# Side-chain swaps in a minibinder against an N-acetyltransferase domain-containing protein

The target was an N-acetyltransferase domain-containing protein from Thermoactinomycetaceae, possibly a single domain of it.

Target sequence: MFLIRRAQISDLYSVKRLLQQAKLNDQGIDQHLEHFFIVEQTDEEEETGLVVGAIGMEVYNPYGLLRSFVLARASWNGKVGIHLIKILLAYAEALKLFEVYLVAGDSISLFQLMGFEVIDYENLPDEISDSNHVKRCKEQKGTPMVYKCFTKRKH

Starting binder: MLELPFPKNYEELKEFAKALARLGYYVELSENRIIAFADPDDKDLTLEAIKDKDGNFKFILRIKEN

The two are predicted to dock like this:
């Protein structure tokens, strides 16, 4: 069973460890942790579980920057990943954000299936392009993508 | 003053439910169980939002196959 909940300050170490193990950018998590969700894997009646995943967002109104999408390799499940992304996008829409950006490494096809579209770096809003996270991802030659909030989805 | 995390009240939960519906979830709201969602894209999974004893919402992802 997987429990998806809001991250709390007590989860910071676990989130950073997951990111480090996945060789993902772990800088600035503490400043944005209020917009993070974590995944716990639990046995049926356990109240607490092992933190096995995370997804987060930096908020630059009216834009969001998705970051730190990670699932532990031992607990990897593609269905969990899809639903974790959907929960973050629903959170962004509930906050009335217009668009959610990310810079993808290996998962371009997954994000395209979720409704993200590839864009050029020059088309990023200044608030997003000036972030430390995007600057770091650009150095690693990541692919910027955008999701347009409030778009009706079928299926 | 302690502030509950998002969604911290029923109004925020309603907005979250509307967003999940736009993303393809079937959404029901009830007072005893704040949200119940069924994912039409994966009938083997359910997503539920449950309010705990402290007033915090948790999202439970269950794999239907037992």
């Amino acid at each position: 069973m997987f429990l998806i909940r809001r991250a709390q300050i007590s989860d910071l170490y676990s989130v950073k460890r997951l990111l480090q193990q996945a060789k993902l950018n772990d800088q600035g998590i503490d400043q944005h942790l209020e917009h993070f969700f974590i995944v716990e894997q639990t046995d049926e009646e356990e109240e607490t579980g092992l933190v096995v995943g995370a997804i987060g967002m930096e908020v630059y109104n009216p834009y969001g920057l998705l970051r730190s999408f990670v699932l532990a390799r031992a607990s990897w499940n593609g269905k969990v990943g899809i639903h974790l992304i959907k929960i973050l996008l629903a959170y962004a829409e509930a906050l009335k954000l217009f668009e959610v950006y990310l810079v993808a490494g290996d998962s371009i096809s997954l994000f395209q299936l979720m409704g993200f579209e590839v864009i050029d770096y020059e088309n990023l809003p200044d608030e997003i392009s000036d972030s430390n996270h995007v600057k770091r991802c650009k150095e690693q030659k990541g692919t910027p993508m955008v999701y347009k909030c409030f778009t009706k989805r079928k299926h | 003053m302690l502030e509950l995390p998002f969604p911290k009240n029923y109004e925020e939960l309603k907005e979250f439910a509307k967003a999940l519906a736009r993303l393809g979830y079937y959404v029901e709201l009830s007072e005893n169980r704040i949200i119940a969602f069924a994912d039409p894209d994966d009938k083997d999974l359910t997503l539920e939002a449950i309010k705990d004893k402290d007033g915090n919402f948790k999202f439970i992802l269950r794999i239907k196959e037992n």

All structures here were modeled, so every effect on binding is a prediction, not a measurement.

## Trial 1: Leu2 to Glu, Arg22 to Lys, Leu23 to Phe, Tyr25 to Ile

Three swaps fell in or just after the binder's first helix. Arg22 had formed a salt bridge with target Glu93, Leu23 had rested on target Leu89 and Ala90, and Tyr25 had hydrogen-bonded to target His83. Leu2 had no lasting contact. Predicted binding was much weaker, and no reliable complex emerged. Disturbing three neighboring contacts together may have unseated the helix.

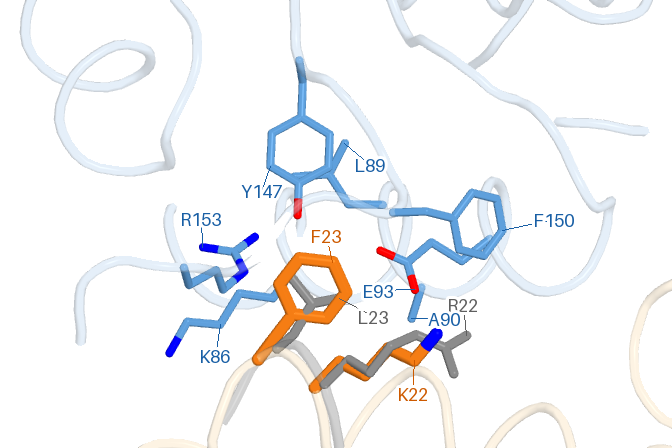
Leu23 to Phe and Arg22 to Lys near target Leu89, Ala90 and Glu93, with old side chains gray, new ones orange and target residues blue. Only one of the repeated predictions is pictured each time, with dashes for its possible hydrogen bonds; some don't hold up in repeat predictions, and the text doesn't count them.

## Trial 2: Phe16 to Leu, Leu61 to Tyr

Binder Phe16 had lain against target Ala90 and Tyr91. Leu61, on the binder's fourth strand, had paired with the backbone of target Phe2 and touched target Ile4, Val80 and His83. The variant was a far poorer predicted binder, with no dependable pose. Leucine may have underfilled one site, or tyrosine crowded the other.

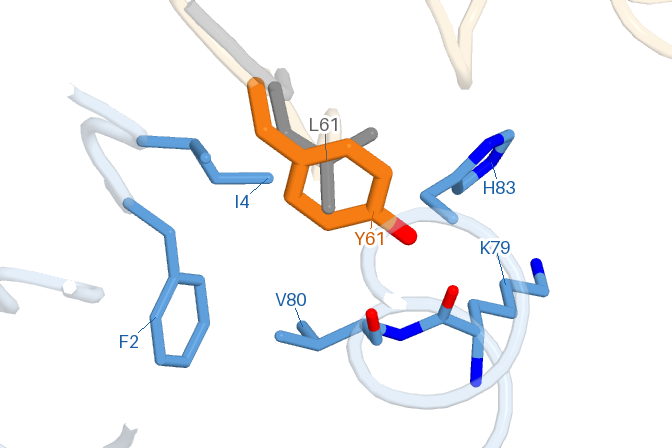
Leu61 to Tyr beside target Phe2, Ile4, Val80 and His83.

## Trial 3: Leu23 to Val, Asp39 to Asn

This trial shortened binder Leu23, which sat on target Leu89 and Ala90, and neutralized Asp39, a loop residue without stable contacts. Predicted binding was weaker. Val23 kept both partners and added target Lys86, but binder Arg22 lost its backbone hydrogen bond to target Arg153. Valine suits helices less well than leucine and may have altered the local fit.

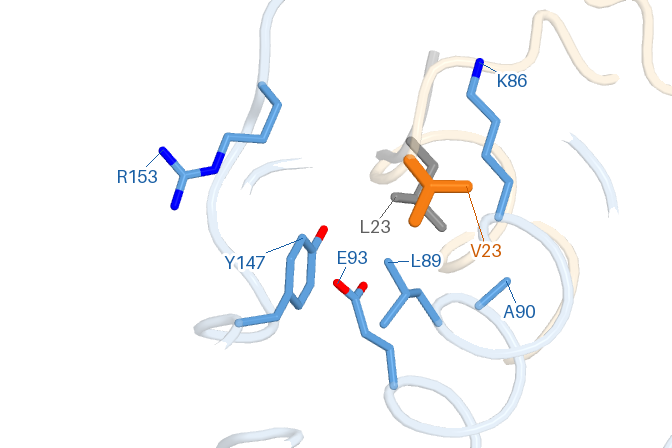
Leu23 to Val against target Lys86, Leu89 and Ala90.

## Trial 4: Phe6 to Leu, Phe16 to His

Both binder rings had met one target helix, Phe6 at Tyr91 and Ala94, and Phe16 at Ala90 and Tyr91. Replacing them gave much weaker predicted binding and an uncertain placement. A smaller side chain and a more polar one probably covered this largely nonpolar patch less well.

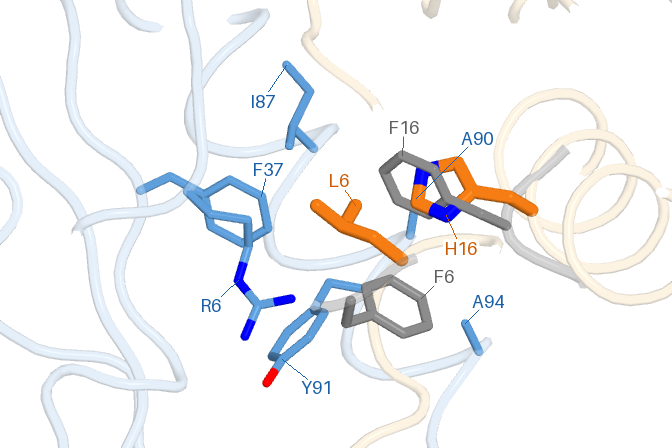
Phe16 to His and Phe6 to Leu around target Ala90, Tyr91 and Ala94.

## Trial 5: Phe6 to Tyr, Asp42 to Ser

Besides touching target Tyr91 and Ala94, binder Phe6 had made a backbone hydrogen bond to target Arg6. Loop residue Asp42 had no regular partner. Predicted binding was essentially unchanged, and the parent sequence was kept. Tyr6 lost the hydrogen bond but preserved the packing, suggesting that the extra hydroxyl was tolerated in this setting.

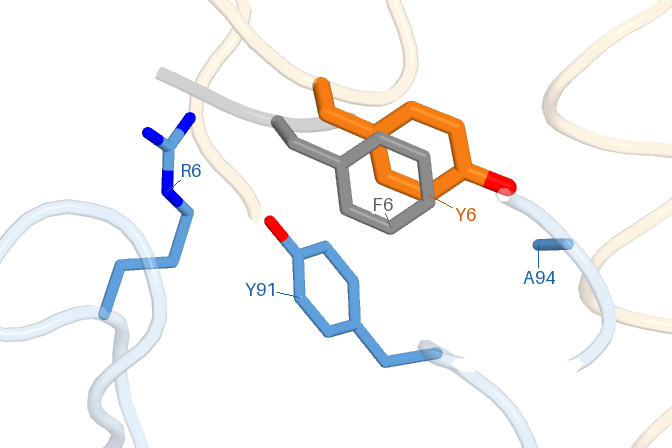
Phe6 to Tyr near target Arg6, Tyr91 and Ala94.

## Trial 6: Phe6 to Met, Phe16 to His, Leu45 to Ile

The two binder phenylalanines flanking target Tyr91 were swapped along with Leu45, a loop residue that had touched target Lys79 and His83. The result was a much poorer predicted binder that could not be placed reliably. As in trial 4, losing both phenyl rings was a plausible cause, although Ile45 may have contributed.

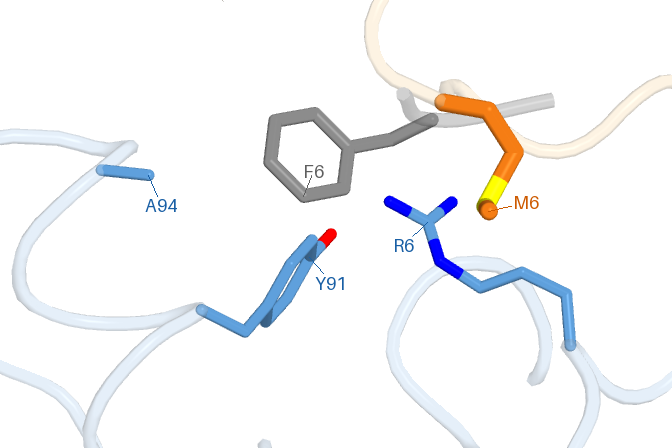
Phe6 to Met beside target Arg6, Tyr91 and Ala94.

## Trial 7: Phe16 to Tyr, Lys58 to His, Phe59 to Leu

Binder Phe16 had covered target Ala90 and Tyr91. On the fourth strand, Lys58 had leaned on target Leu3, and Phe59 had joined target Ile4 through backbone hydrogen bonding and packing. Predicted binding weakened, and the pose was unresolved. Burying a hydroxyl at position 16 could have been costly, but the strand swaps could not be excluded.

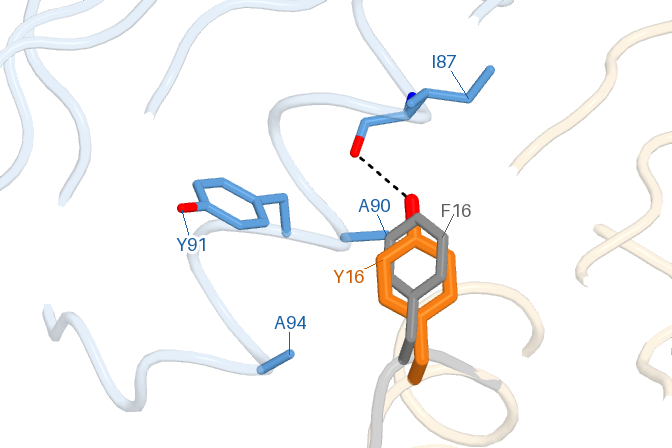
Phe16 to Tyr near target Ile87, Ala90 and Tyr91.

## Trial 8: Leu20 to Tyr, Asp41 to Ser

Leu20, in the binder's first helix, had touched target Ala90, whereas loop residue Asp41 had no persistent contact. The swaps left predicted binding far weaker, without a trustworthy complex. Alanine's small side chain lets helices approach closely, which may have left too little room for tyrosine.

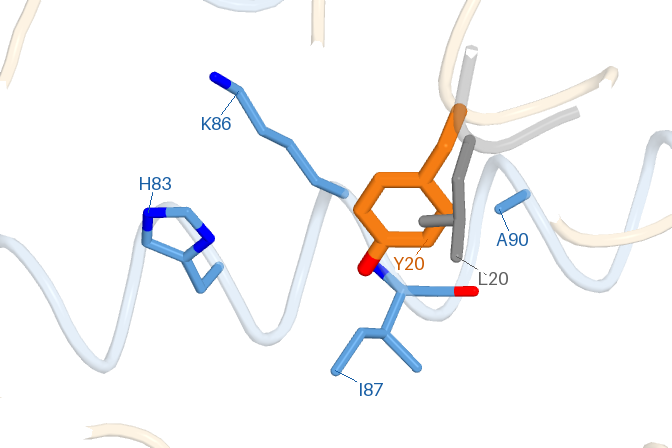
Leu20 to Tyr facing target Lys86, Ile87 and Ala90.

## Trial 9: Phe6 to Thr, Lys58 to Val, Phe59 to Met

Binder Phe6 had packed against target Tyr91 and Ala94, while Lys58 and Phe59 had run alongside target Leu3 and Ile4. This was a poorer predicted binder, and its position remained uncertain. Threonine offers much less nonpolar surface than phenylalanine, though its effect was not separated from the strand changes.

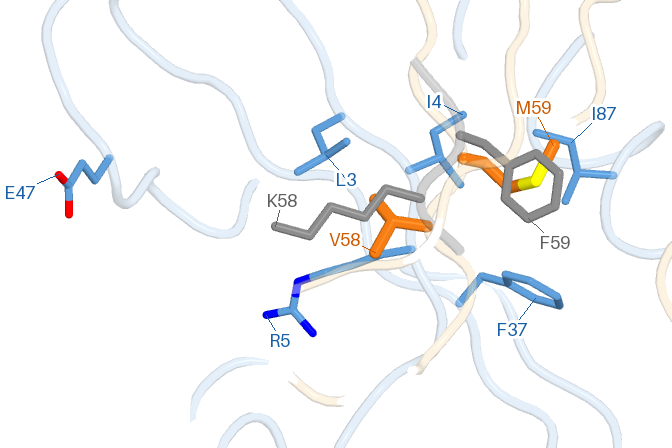
Phe59 to Met and Lys58 to Val along target Leu3, Ile4 and Arg5.

## Trial 10: Arg22 to Lys, Leu23 to Tyr, Tyr25 to Phe, Asp41 to Ile

Binder Arg22 had engaged target Glu93, Phe150 and Arg153, Leu23 had met target Leu89 and Ala90, and Tyr25 had hydrogen-bonded to target His83. Asp41 lacked a steady partner. Predicted binding fell sharply, and no convincing pose was found. Phenylalanine lacks the hydrogen-bonding hydroxyl, lysine bridges carboxylates differently from arginine, and tyrosine changes the shape at position 23. Any of these could have mattered.

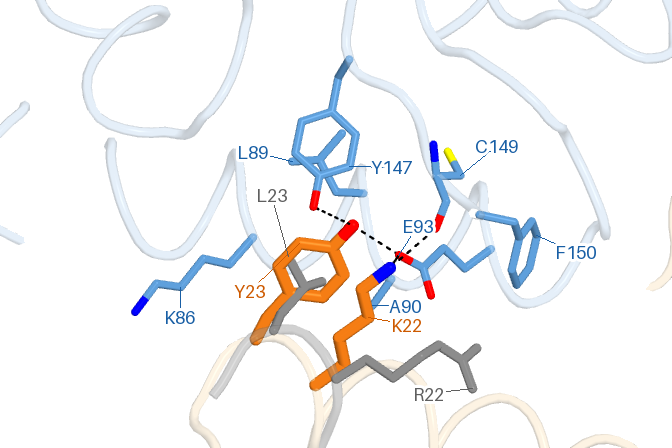
Leu23 to Tyr and Arg22 to Lys near target Leu89, Glu93 and Phe150.

## Trial 11: Glu15 to Ala, Ser30 to Gly, Asn56 to Asp

Glu15, in the binder's first helix, had touched target Ala94 and formed a salt bridge with target Lys96. Ser30 and Asn56 had no stable contacts. The variant was a better predicted binder and became the parent sequence. Ala15 kept the Ala94 contact, Asp56 grazed target Gln8, and binder Leu23 now reached target Lys86. The salt bridge was evidently dispensable, and alanine may have stabilized the helix, but no swap was tested alone.

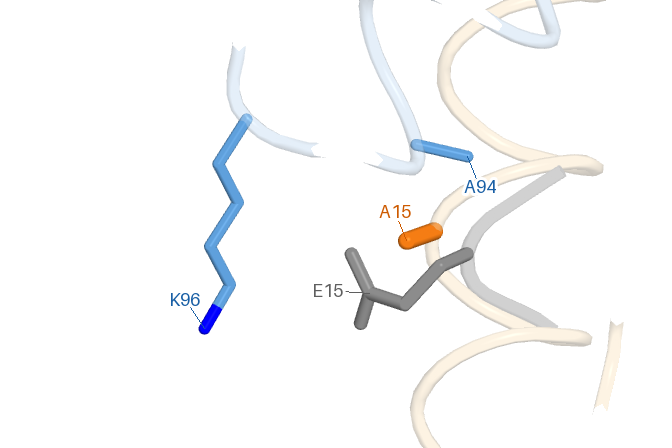
Glu15 to Ala beside target Ala94 and Lys96.

## Trial 12: Leu23 to Met, Gly24 to His

Binder Leu23 had packed on target Lys86, Leu89 and Ala90, with a backbone hydrogen bond to Lys86. Gly24, just past the helix, had no consistent contact. Predicted binding was far weaker, with no credible placement. Glycine often adopts helix-ending conformations that other residues find difficult, so its loss may have mattered as much as the flexible methionine.

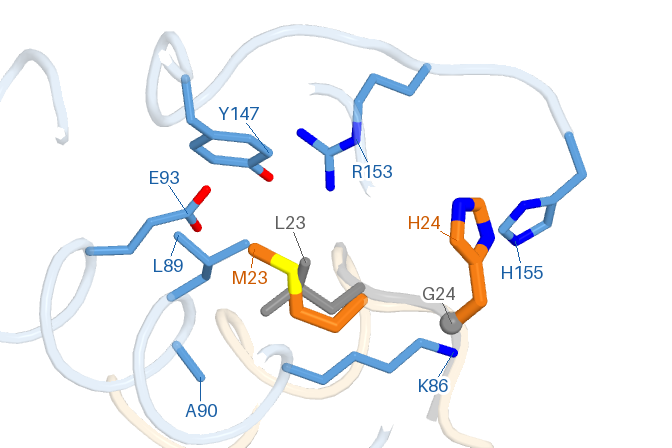
Leu23 to Met and Gly24 to His near target Lys86, Leu89 and Arg153.

## Trial 13: Leu4 to Phe, Leu45 to His

Leu4, in the binder's N-terminal loop, had made no lasting contact, and Leu45 had touched target His83. Predicted binding was stronger, and both swaps entered the parent sequence. Phe4 lay against target Gln8, Ile9, Leu33 and Glu34, while binder Glu3 hydrogen-bonded to the backbone of target Ile9. His45 hydrogen-bonded to target His83 and touched target Lys79. Either the newly anchored loop or this polar contact could have explained the gain.

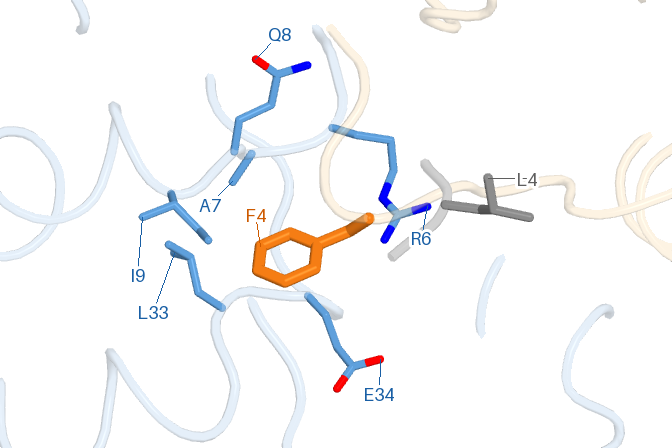
Leu4 to Phe near target Gln8, Ile9, Leu33 and Glu34, with the old binder superimposed on the new pose.

## Trial 14: Met1 to Arg, Glu3 to Tyr, Phe4 to Val, Phe59 to Ile

Binder Met1 had brushed target Gln8, Glu3 had held target Ile9, and Phe4 had covered the patch around target Leu33 and Glu34. Phe59 had paired with target Ile4 and touched target Ile87. These swaps produced a better predicted binder and were all carried forward. Tyr3 took over Leu33 and Glu34, Val4 made a backbone hydrogen bond to target Arg6, and Arg1 still only brushed Gln8. Ile59 kept its predecessor's contacts, and binder Leu61 gained packing on target Phe2. The rearranged loop may have fitted better, and the branched isoleucine may have favored strand pairing.

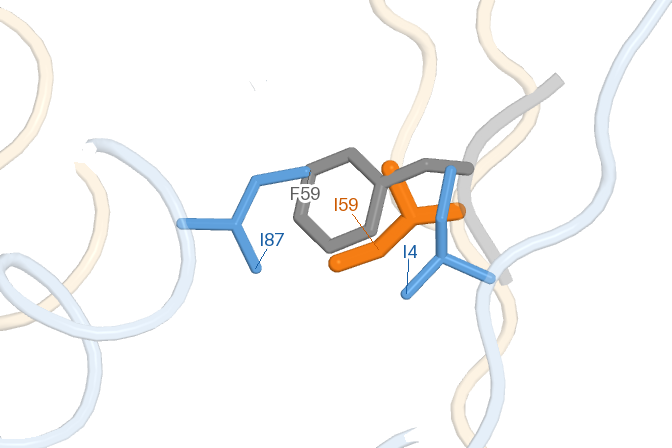
Phe59 to Ile against target Ile4 and Ile87.

## Trial 15: Leu2 to Val, Val4 to Phe, Phe6 to Tyr

In the binder's N-terminal loop, Leu2 had no regular partner, Val4 had hydrogen-bonded to target Arg6, and Phe6 had touched target Tyr91, Ala94 and Leu95. Predicted binding dropped steeply. Phe4 only grazed Arg6, Tyr6 lost Ala94 and Leu95 while touching Arg6, and binder Tyr3 left target Leu33. Both Phe4 and Tyr6 had been acceptable earlier, so their effects probably depended on their neighbors, with Phe4 perhaps now competing with Tyr3.

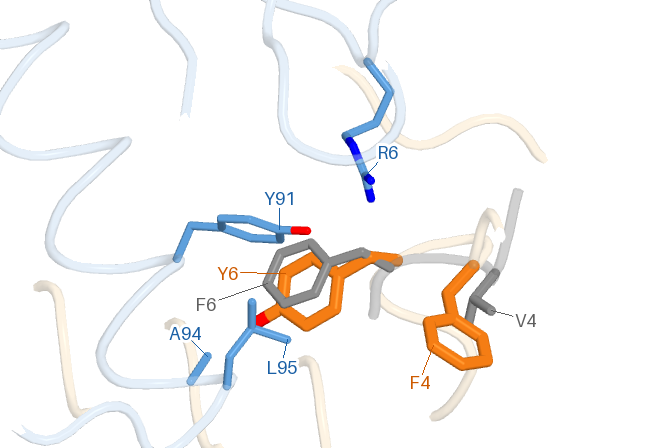
Phe6 to Tyr and Val4 to Phe near target Arg6, Tyr91, Ala94 and Leu95.

## Trial 16: Phe16 to Leu, Leu20 to Tyr, Leu23 to Phe

All three binder residues lay on one helix face and had converged on target Ala90. The variant was a far poorer predicted binder. Phe23 reached further, to target Glu93, Tyr147 and Arg153, and Tyr20 still touched Ala90. However, Leu16 lost Ala90 and Tyr91, and the backbone hydrogen bonds from binder positions 22 and 23 disappeared. The larger rings may have kept the helix from seating closely.

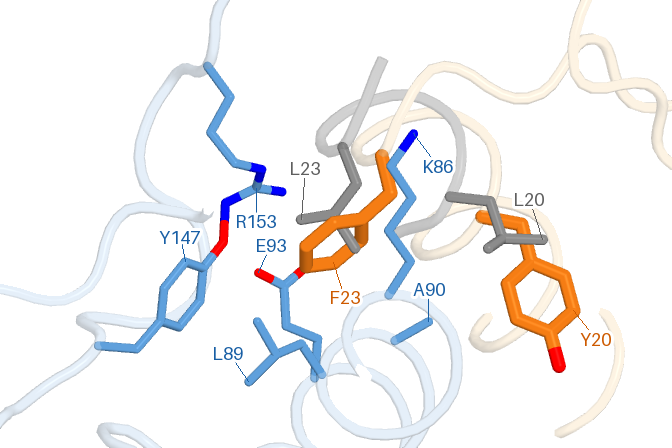
Leu23 to Phe and Leu20 to Tyr around target Lys86, Ala90 and Glu93.

## Trial 17: Tyr3 to Arg, Phe16 to Leu, Arg22 to Tyr, Lys58 to Tyr

Binder Tyr3 had touched target Leu33 and Glu34, and Phe16 had spanned target Ala90, Tyr91 and Ala94. Arg22 had bridged to target Glu93, and Lys58 had rested on target Leu3. Predicted binding was much weaker, and the binder shifted. Arg3 moved to target Gln8 and Tyr58 to target Arg5, while Leu16 kept only Ala90 and Tyr22 touched only target Phe150. Losing the salt bridge and two aromatic anchors together was the likely cause.

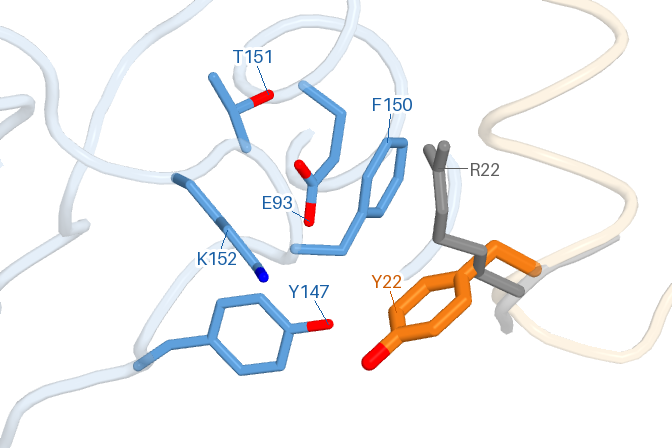
Arg22 to Tyr near target Glu93 and Phe150.

## Trial 18: His45 to Ile, Ile59 to Phe

By this point binder His45 had no steady contact, while Ile59 paired with target Ile4 and touched target Ile87. The swaps gave weaker predicted binding. Ile45 reached target Lys79 and His83, and Phe59 added target Phe37, but binder Leu61 lost packing on target Phe2 and binder Phe6 lost target Leu95. The ring may have nudged the strand aside, although the contacts did not clearly explain the decline.

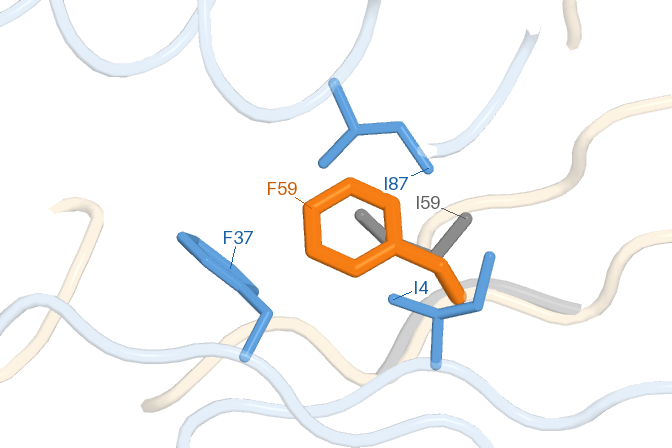
Ile59 to Phe beside target Ile4, Phe37 and Ile87.

## The resulting design and the target's preferences

The best design came from trial 14 and carried Arg1, Tyr3, Val4, Ala15, Gly30, His45, Asp56 and Ile59. It was a far better predicted binder than the starting sequence, with a confidently modeled interface.

Final binder: RLYVPFPKNYEELKAFAKALARLGYYVELGENRIIAFADPDDKDHTLEAIKDKDGDFKIILRIKEN

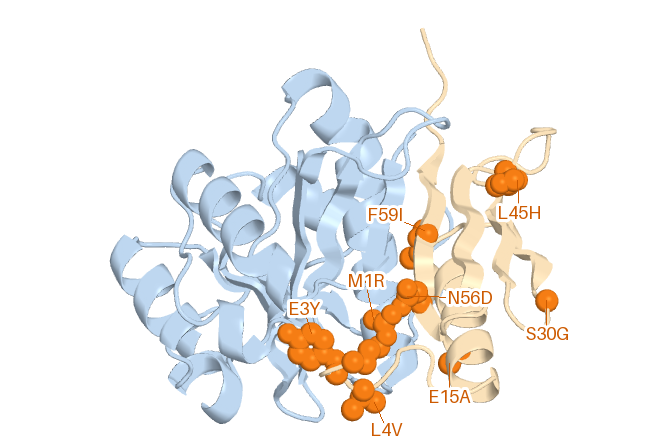
The final complex, with the target pale blue, the binder pale orange and side chains that differ from the start as orange spheres.

The predictions favored a closely fitting binder helix against target Lys86 to Ala94, with Phe16, Leu20 and Leu23 around target Ala90 and small alanines at 15 and 19. Binder Arg22 supplied a positive charge for target Glu93, and Tyr25 a hydrogen-bonding ring for target His83.

They also favored a binder strand paired with target Phe2 and Ile4, carrying aliphatic Ile59 and Leu61. In the N-terminal loop, they preferred Phe6 against target Tyr91, Ala94 and Leu95, and a single aromatic residue at position 3 or 4 for target Leu33 and Glu34.

The predictions argued against rings at binder positions 20 and 23, replacing Phe16 or Arg22, losing the ring at position 6, and combining Tyr3 with Phe4. Because every trial combined swaps, these preferences remained inferences, but added contacts alone did not ensure stronger predicted binding.